Tuning a nanobody against a flavin reductase-like protein

A surface crowded with charged and polar groups is awkward to bind, because water already serves those groups well and a binder must replace whatever it strips away. The site here, on a flavin reductase-like domain-containing protein from Oceanospirillales, is such a surface: strands, a stretch of helix and nearby loops that mix acids, bases and glutamines. The binding effects described below are predictions from computed structures, not measurements.

Target sequence: MQFQFSELTPNERYHLMVQSVLPRPIAWILTVNDDGSHNLAPYSFFAPVCANPPTMVVSIGQKQPGEDKDTFRNLQRDGRCVVHIASVDWLEALNASSATLAKNESEVSMGNVPLLTDSDGGLPHIDGAPVAYYCRLQQVTDLGPAPQHIVFLEIDKLIVAEGVDYVKGGSTRLSAAAINPLARLGGSEYAALGDIISLARPE

Starting nanobody: QVQLQESGGGLVQPGGSLRLSCAASGFTISDAFLRWYRQAPGEEREFVAFINSRGGTTNYADSVKGRFTISRDNGKNTLYLQMNSLKPEDTAVYFCVADISAWRRSWGQGTQVTVSS

Folding the sequences together gives this model.
Amino acid sequence: MQFQFSELTPNERYHLMVQSVLPRPIAWILTVNDDGSHNLAPYSFFAPVCANPPTMVVSIGQKQPGEDKDTFRNLQRDGRCVVHIASVDWLEALNASSATLAKNESEVSMGNVPLLTDSDGGLPHIDGAPVAYYCRLQQVTDLGPAPQHIVFLEIDKLIVAEGVDYVKGGSTRLSAAAINPLARLGGSEYAALGDIISLARPE
Amino acid sequence: QVQLQESGGGLVQPGGSLRLSCAASGFTISDAFLRWYRQAPGEEREFVAFINSRGGTTNYADSVKGRFTISRDNGKNTLYLQMNSLKPEDTAVYFCVADISAWRRSWGQGTQVTVSS
Repeated sequence: MQFQFSELTPNERYHLMVQSVLPRPIAWILTVNDDGSHNLAPYSFFAPVCANPPTMVVSIGQKQPGEDKDTFRNLQRDGRCVVHIASVDWLEALNASSATLAKNESEVSMGNVPLLTDSDGGLPHIDGAPVAYYCRLQQVTDLGPAPQHIVFLEIDKLIVAEGVDYVKGGSTRLSAAAINPLARLGGSEYAALGDIISLARPE
Repeated sequence: QVQLQESGGGLVQPGGSLRLSCAASGFTISDAFLRWYRQAPGEEREFVAFINSRGGTTNYADSVKGRFTISRDNGKNTLYLQMNSLKPEDTAVYFCVADISAWRRSWGQGTQVTVSS
């Protein structure tokens, strides 16, 4: 079956894209609200971009037509966030954090997600999350009429949970199995990692 | 020590212009992400403008777009805010902020801007 996107509505295009660009990693993003409380929300339009400068990208849509999501408002105002990778064990908390909230309502107080104080004095991060990236807002590019905010995040540090890191051949490595990351599919669906397949790169 | 010092504030008539400066010492602004905030009496601090460490990407609050321009001079270690077409609602103390990293933030002491006839 073939789909010409010029013949589809934006909503039809969206559904085909999220049902076929799979599996998607999830950025579980903590930001600080105006009143000093914290917001936590998931985004699946997310990928690493480059290593120098160390950069990830997240595409953030509108909450309602013409109304920015709290994550973007907080990033634009404050310029800092923590991007977590959630393990499968966090599915219910992460899904709950995707709900539309009233302005300035703290997701932390509503989600019962435990936070750890950062030893360097930055934003807190989720206690027990396998991966936490401390980021500064590097760049925003707007795309389309809504708009979609294409947000580039520069990484300053990475915190991993106990058991994620290990040493092999004198180098620190991170275990995909220990991270056990939650992936986003289309509709109401999520997935865990299946079998991990190893194949040496061609020389 | 890390310090930020604003200057260039003052009294200006509606429709006038001012240029704020923020001189940094104790660190190099070329690696920092820089912002201007403002705070009117009895109000919360409000984001005004952002410039990244590369100097090529800027972002502005809707209330100042097209009127204010943020810029930096890495050679002088100084951040600027050019404010044109000033309105009475732009009256506030203006603060510069540097994020040297995701956990190292430094604030200036602020400079008063007053727009009145």

Residues are numbered sequentially along each chain, without an antibody numbering scheme. The nanobody meets the site with its three binding loops, CDR1, CDR2 and CDR3, and with framework residues Y37 and F47. Each round makes one or more swaps in the parent, the best design so far, and is compared with it.

Round 1 swaps A to H at position 102 in CDR3, and computed binding goes down. The alanine sits against target Y134, C135 and D156, with a backbone hydrogen bond to D156. Histidine instead touches target D120 and K157 and forms a backbone bond to R80, while the whole nanobody shifts and its framework leaves target R77. The ring is probably too large for the alanine's place.

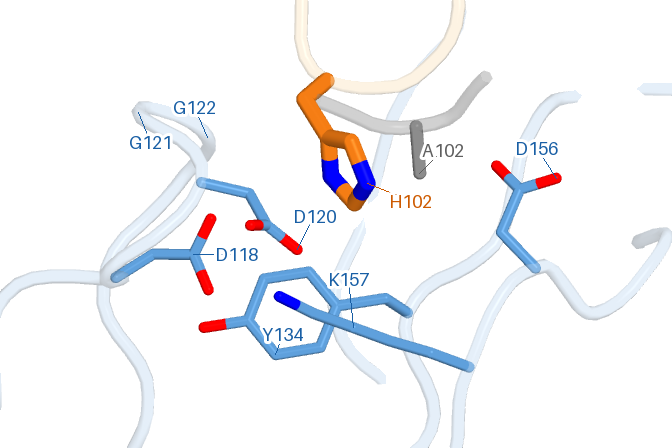
A to H at position 102 near target Y134, D156 and K157, with the old side chain gray, the new one orange and target residues blue. Dashes in these pictures mark polar contacts in a single prediction; the discussion ignores those that don't recur across predictions.

Round 2, W to K at position 103 in CDR3, gives a large predicted loss. Tryptophan covers target D120, D156 and K157. Lysine might seem a natural partner for the two aspartates, but it only grazes target R80, and the pose shifts. A flexible charged chain appears to be a poor substitute for a broad ring.

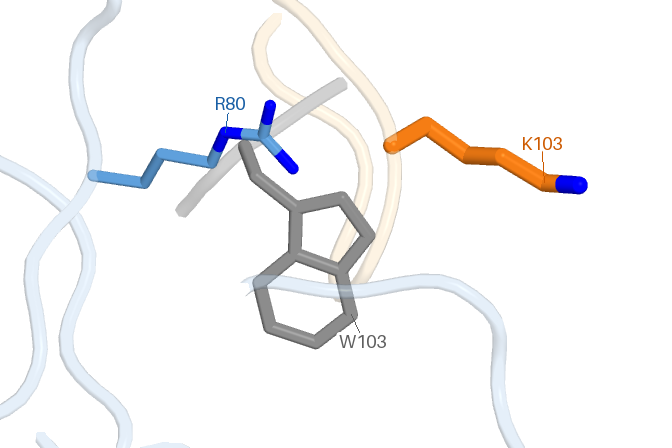
W to K at position 103 near target R80, with the old binder laid onto the new pose.

In round 3, F to K at position 50 in CDR2 ranks worse. Phenylalanine rests against target Q138, and lysine trades that contact for a hydrogen bond to target Q76. The new bond apparently does not repay the lost packing.

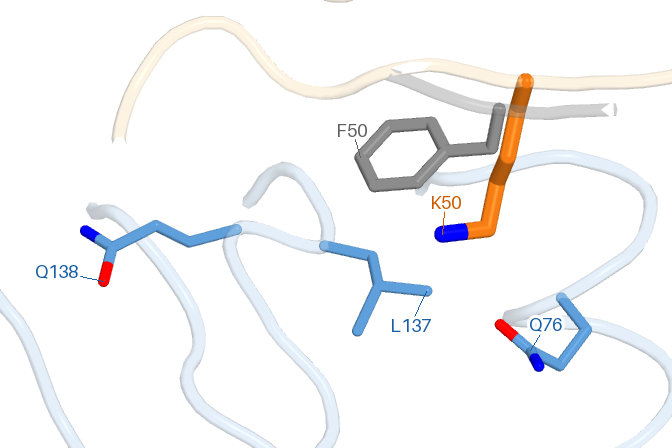
F to K at position 50, with target Q76, L137 and Q138.

Round 4 swaps A to D at position 32 in CDR1 and is strongly disfavored by the calculation. Alanine only brushes target R136, and the variant has no reliable docking arrangement. The contacts do not explain this, though a carboxylate may disturb the loop itself.

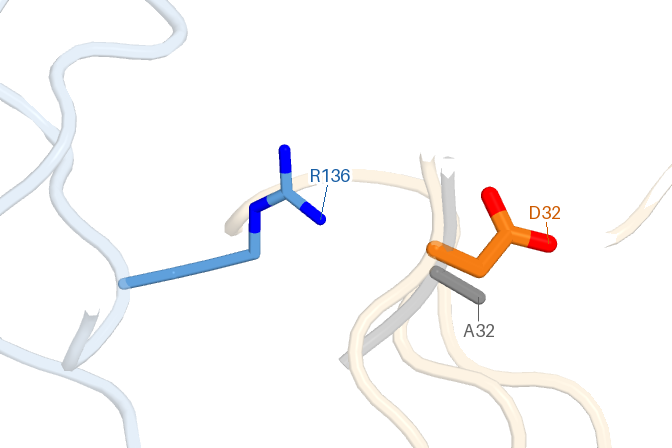
A to D at position 32 beside target R136.

With R to N at position 105 in CDR3, round 5 has much lower predicted affinity. Arginine forms a salt bridge with target D78, bonds to its backbone, and lies against target R80 despite their like charges. The variant cannot be placed with confidence. Short, neutral asparagine presumably lacks both the reach and the charge to hold D78.

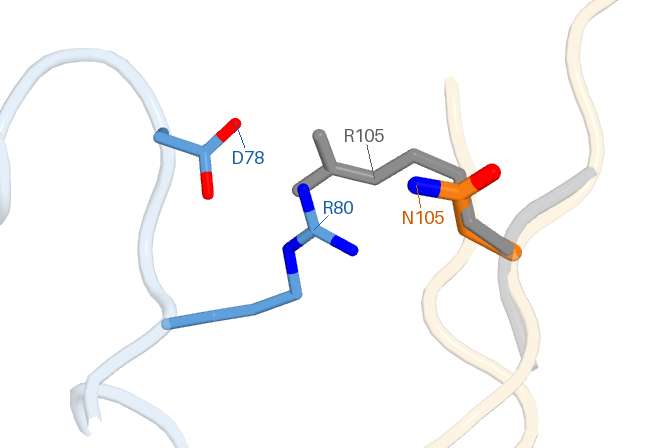
R to N at position 105 with target D78 and R80, the variant laid onto the earlier design's pose.

Round 6 tries F to L at position 50, for a predicted loss. Leucine gives up the packing on target Q138 and hardly reaches Q76 and L137, while binder I100 loses its backbone bond to target R136. Together with the lysine result, this suggests that the ring's shape matters and hydrophobicity alone is insufficient.

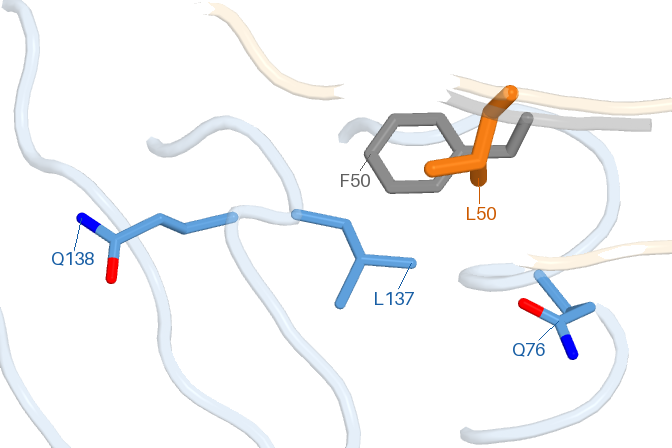
F to L at position 50, with target Q76, L137 and Q138.

In round 7, I to Y at position 100 in CDR3 ranks far worse. Isoleucine bonds to target R136 through its backbone, and the variant yields no trustworthy pose. Tyrosine has the same backbone groups, so the likely problem is how its side chain fits the loop.

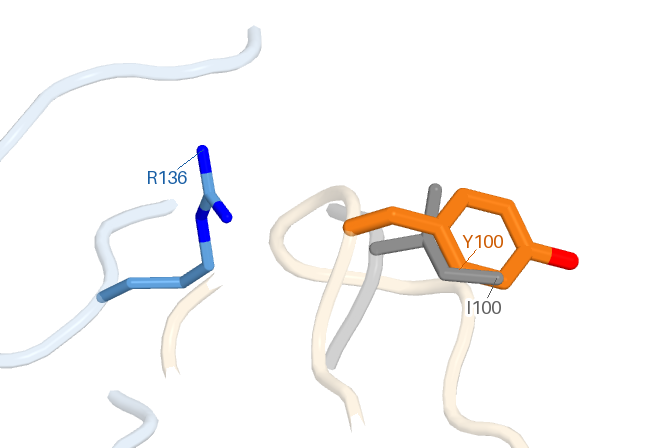
I to Y at position 100 beside target R136.

Round 8, G to T at position 55 in CDR2, is favored by the calculation. Neither residue touches the target consistently, and the only contact change is that binder R54 comes off target P53. The contacts leave the gain unexplained, although replacing glycine can stiffen a loop. This design becomes the parent.

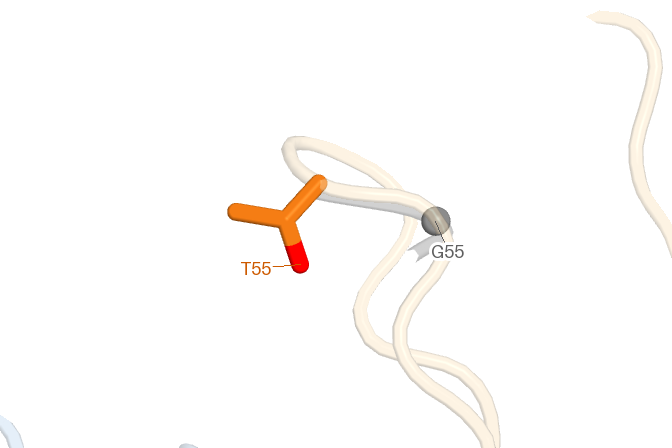
G to T at position 55, with no target residue close enough to draw.

Round 9 swaps R to L at position 54 in CDR2, and computed binding goes down sharply. Arginine forms a salt bridge with target E154, whereas leucine settles against target P53. Binder D31 also loses its backbone bond to target R136. The charge pair seems to be worth much more than the nonpolar contact.

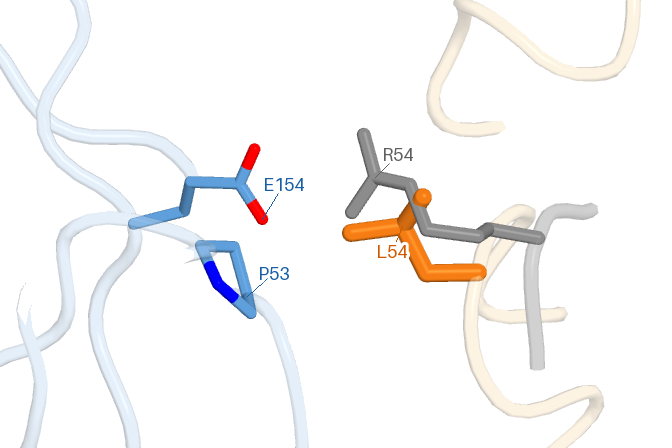
R to L at position 54, with target P53 and E154.

For round 10, W to H at position 103 brings a large predicted loss. Histidine keeps target D120 and K157 but lets go of D156, which binder S101 now touches. Its smaller, more polar ring may cover too little of this patch.

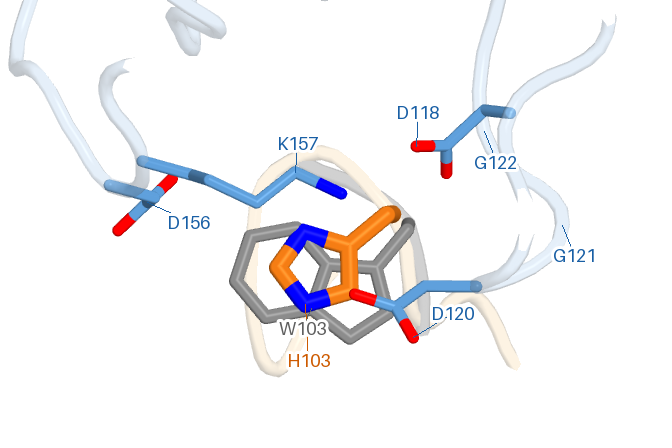
W to H at position 103 among target D120, D156 and K157.

Round 11, I to P at position 100, is strongly disfavored by the calculation. In this parent isoleucine makes only glancing contact with target R136, yet the variant has no dependable pose. Proline restricts the backbone and removes its NH. With the tyrosine result, this suggests that isoleucine helps maintain the shape of CDR3.

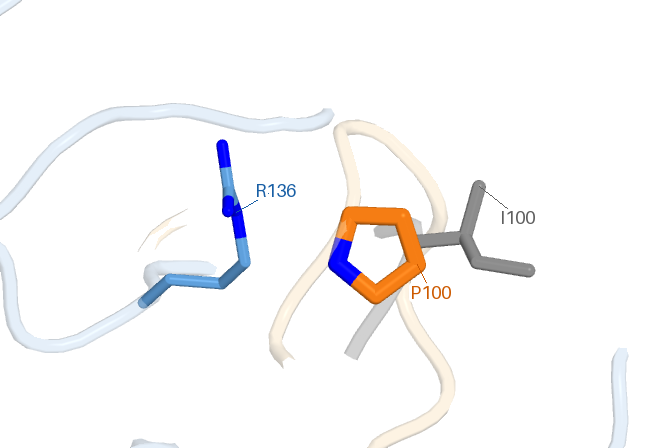
I to P at position 100 beside target R136.

In round 12, W to E at position 103 lowers predicted affinity. Glutamate forms a salt bridge with target K157 and touches Y134, but abandons D120 and D156 and approaches the like charge of D118. Binder F47 also leaves target Q76. The salt bridge may soften the loss relative to lysine or histidine, but none of the three matches tryptophan's coverage.

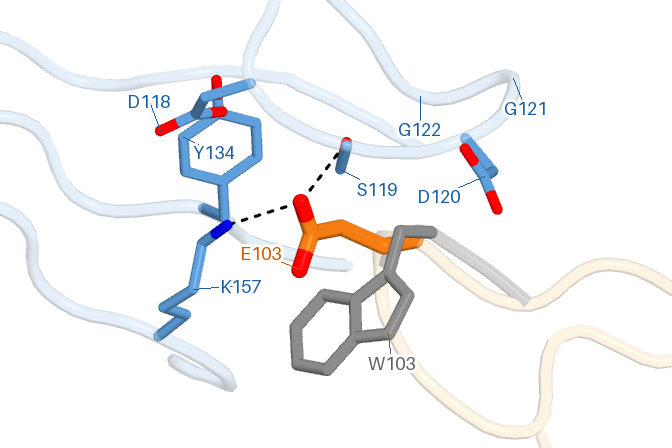
W to E at position 103, with target D118, D120, Y134 and K157.

Round 13 swaps F to L at position 33 in CDR1 and ranks far worse. Phenylalanine spans target R136, L137, Q138 and E154, while leucine reaches only R136 and Q138. Elsewhere, binder R54 comes close to the like charge of target R136, and packing on target Q76 and R80 is lost. A flat ring seems necessary to lie across these strands.

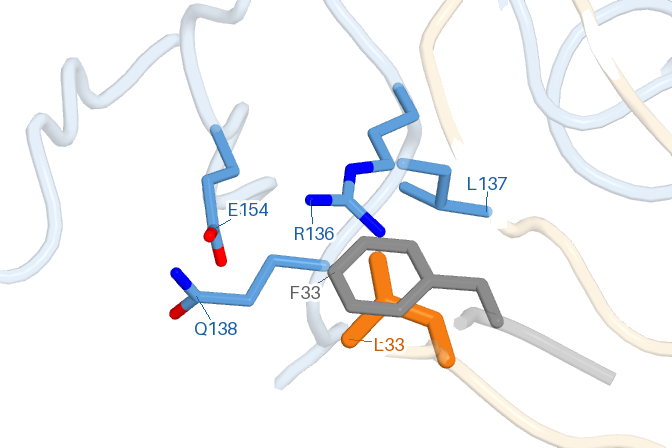
F to L at position 33 against target R136, L137, Q138 and E154.

Round 14, T to Y at position 57 in CDR2, gives a predicted gain. Tyrosine keeps threonine's contact with target Q139 and adds a hydrogen bond to the backbone of V140, so its greater reach plausibly helps. Binder S101 picks up target D156, although binder D31 loses its bond to target R136 and binder F47 leaves target Q76. Y57 joins T55 in the new parent.

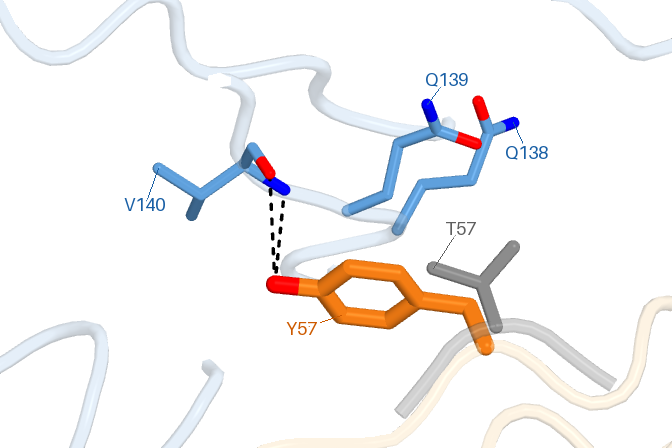
T to Y at position 57, with target Q138, Q139 and V140.

Round 15 combines F to Y at position 33, N to S at position 52 in CDR2 and W to Y at position 103, and computed binding goes up. Y33 keeps all of phenylalanine's packing and adds a hydrogen bond to target E154. S52 bonds to the backbone of target Q138, which asparagine scarcely reaches in the parent. Y103 covers target D120, D156 and K157 as tryptophan does.

Around them, binder D31 regains target R136 and binder R54 packs against target P53 and Q138, while binder Y57 loses its bond to target V140. Adding polar bonds while preserving aromatic coverage is a plausible explanation, but no single swap can take the credit. All three are carried forward.

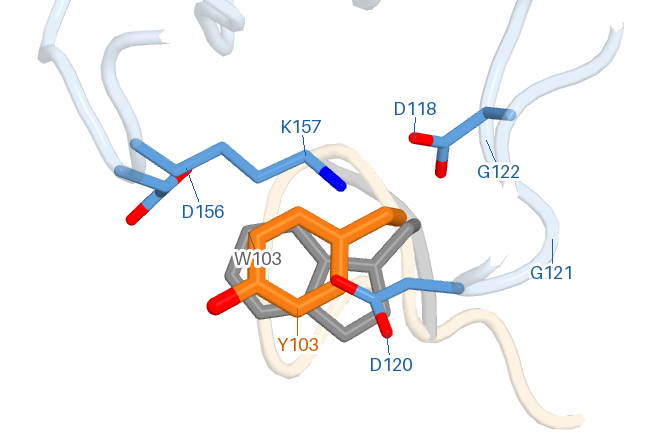
W to Y at position 103 among target D120, D156 and K157.

Round 16 combines Y to F at position 33, S to Q at position 52 and S to T at position 101 in CDR3, and predicted affinity is about unchanged. F33 keeps the packing without the bond to target E154, Q52 loses the bond to target Q138, and T101 touches target D156 as serine does. Binder Y57 and N59 gain bonds to target V140 and Q76, respectively, while binder R54 leaves target Q138 and binder T55 loses contacts it has acquired with target Q139. These changes may offset one another, so the bonds from Y33 and S52 do not look indispensable. The parent stays.

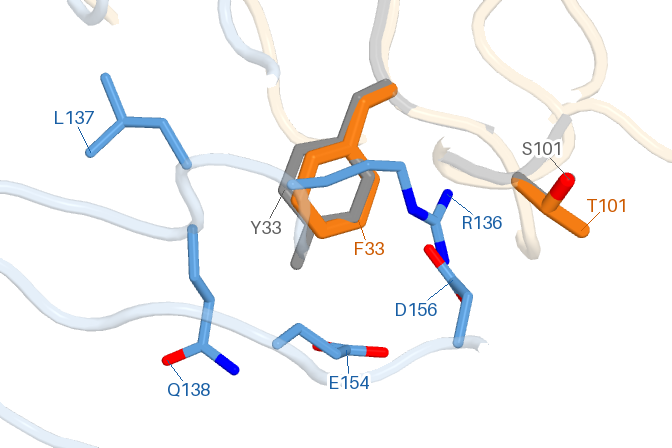
Y to F at position 33 and S to T at position 101, with target R136, L137, Q138, E154 and D156.

The best design overall comes from round 15, carrying Y33, S52, T55, Y57 and Y103. Its predicted binding is far better than that of the start, and its interface is modelled with confidence.

Final nanobody: QVQLQESGGGLVQPGGSLRLSCAASGFTISDAYLRWYRQAPGEEREFVAFISSRTGYTNYADSVKGRFTISRDNGKNTLYLQMNSLKPEDTAVYFCVADISAYRRSWGQGTQVTVSS

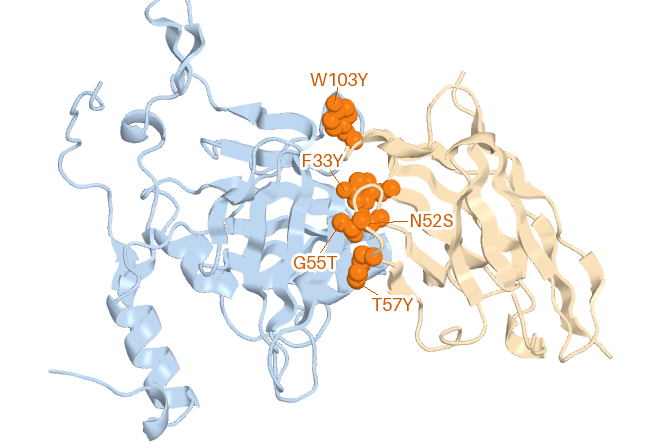
The final complex, with the target pale blue, the binder pale orange and side chains that differ from the start as orange spheres.

For this target, the predictions favor broad aromatic side chains laid over the polar surface: phenylalanine or tyrosine at binder position 33 across target R136, L137, Q138 and E154, tryptophan or tyrosine at 103 over target D120, D156 and K157, and tyrosine at 57 beside target Q139 and V140. They favor arginines at 54 and 105, paired with target E154 and D78. They also favor threonine over glycine at 55, and keeping A32, F50, I100 and A102, while binder D31, D99 and I100 hold target R136 through backbone bonds.

The calculation disfavors replacing the rings at 33, 50 or 103 with smaller or charged side chains, even when a new hydrogen bond or salt bridge results. It also disfavors removing either arginine's charge pair, or introducing aspartate at 32, histidine at 102, or tyrosine or proline at 100.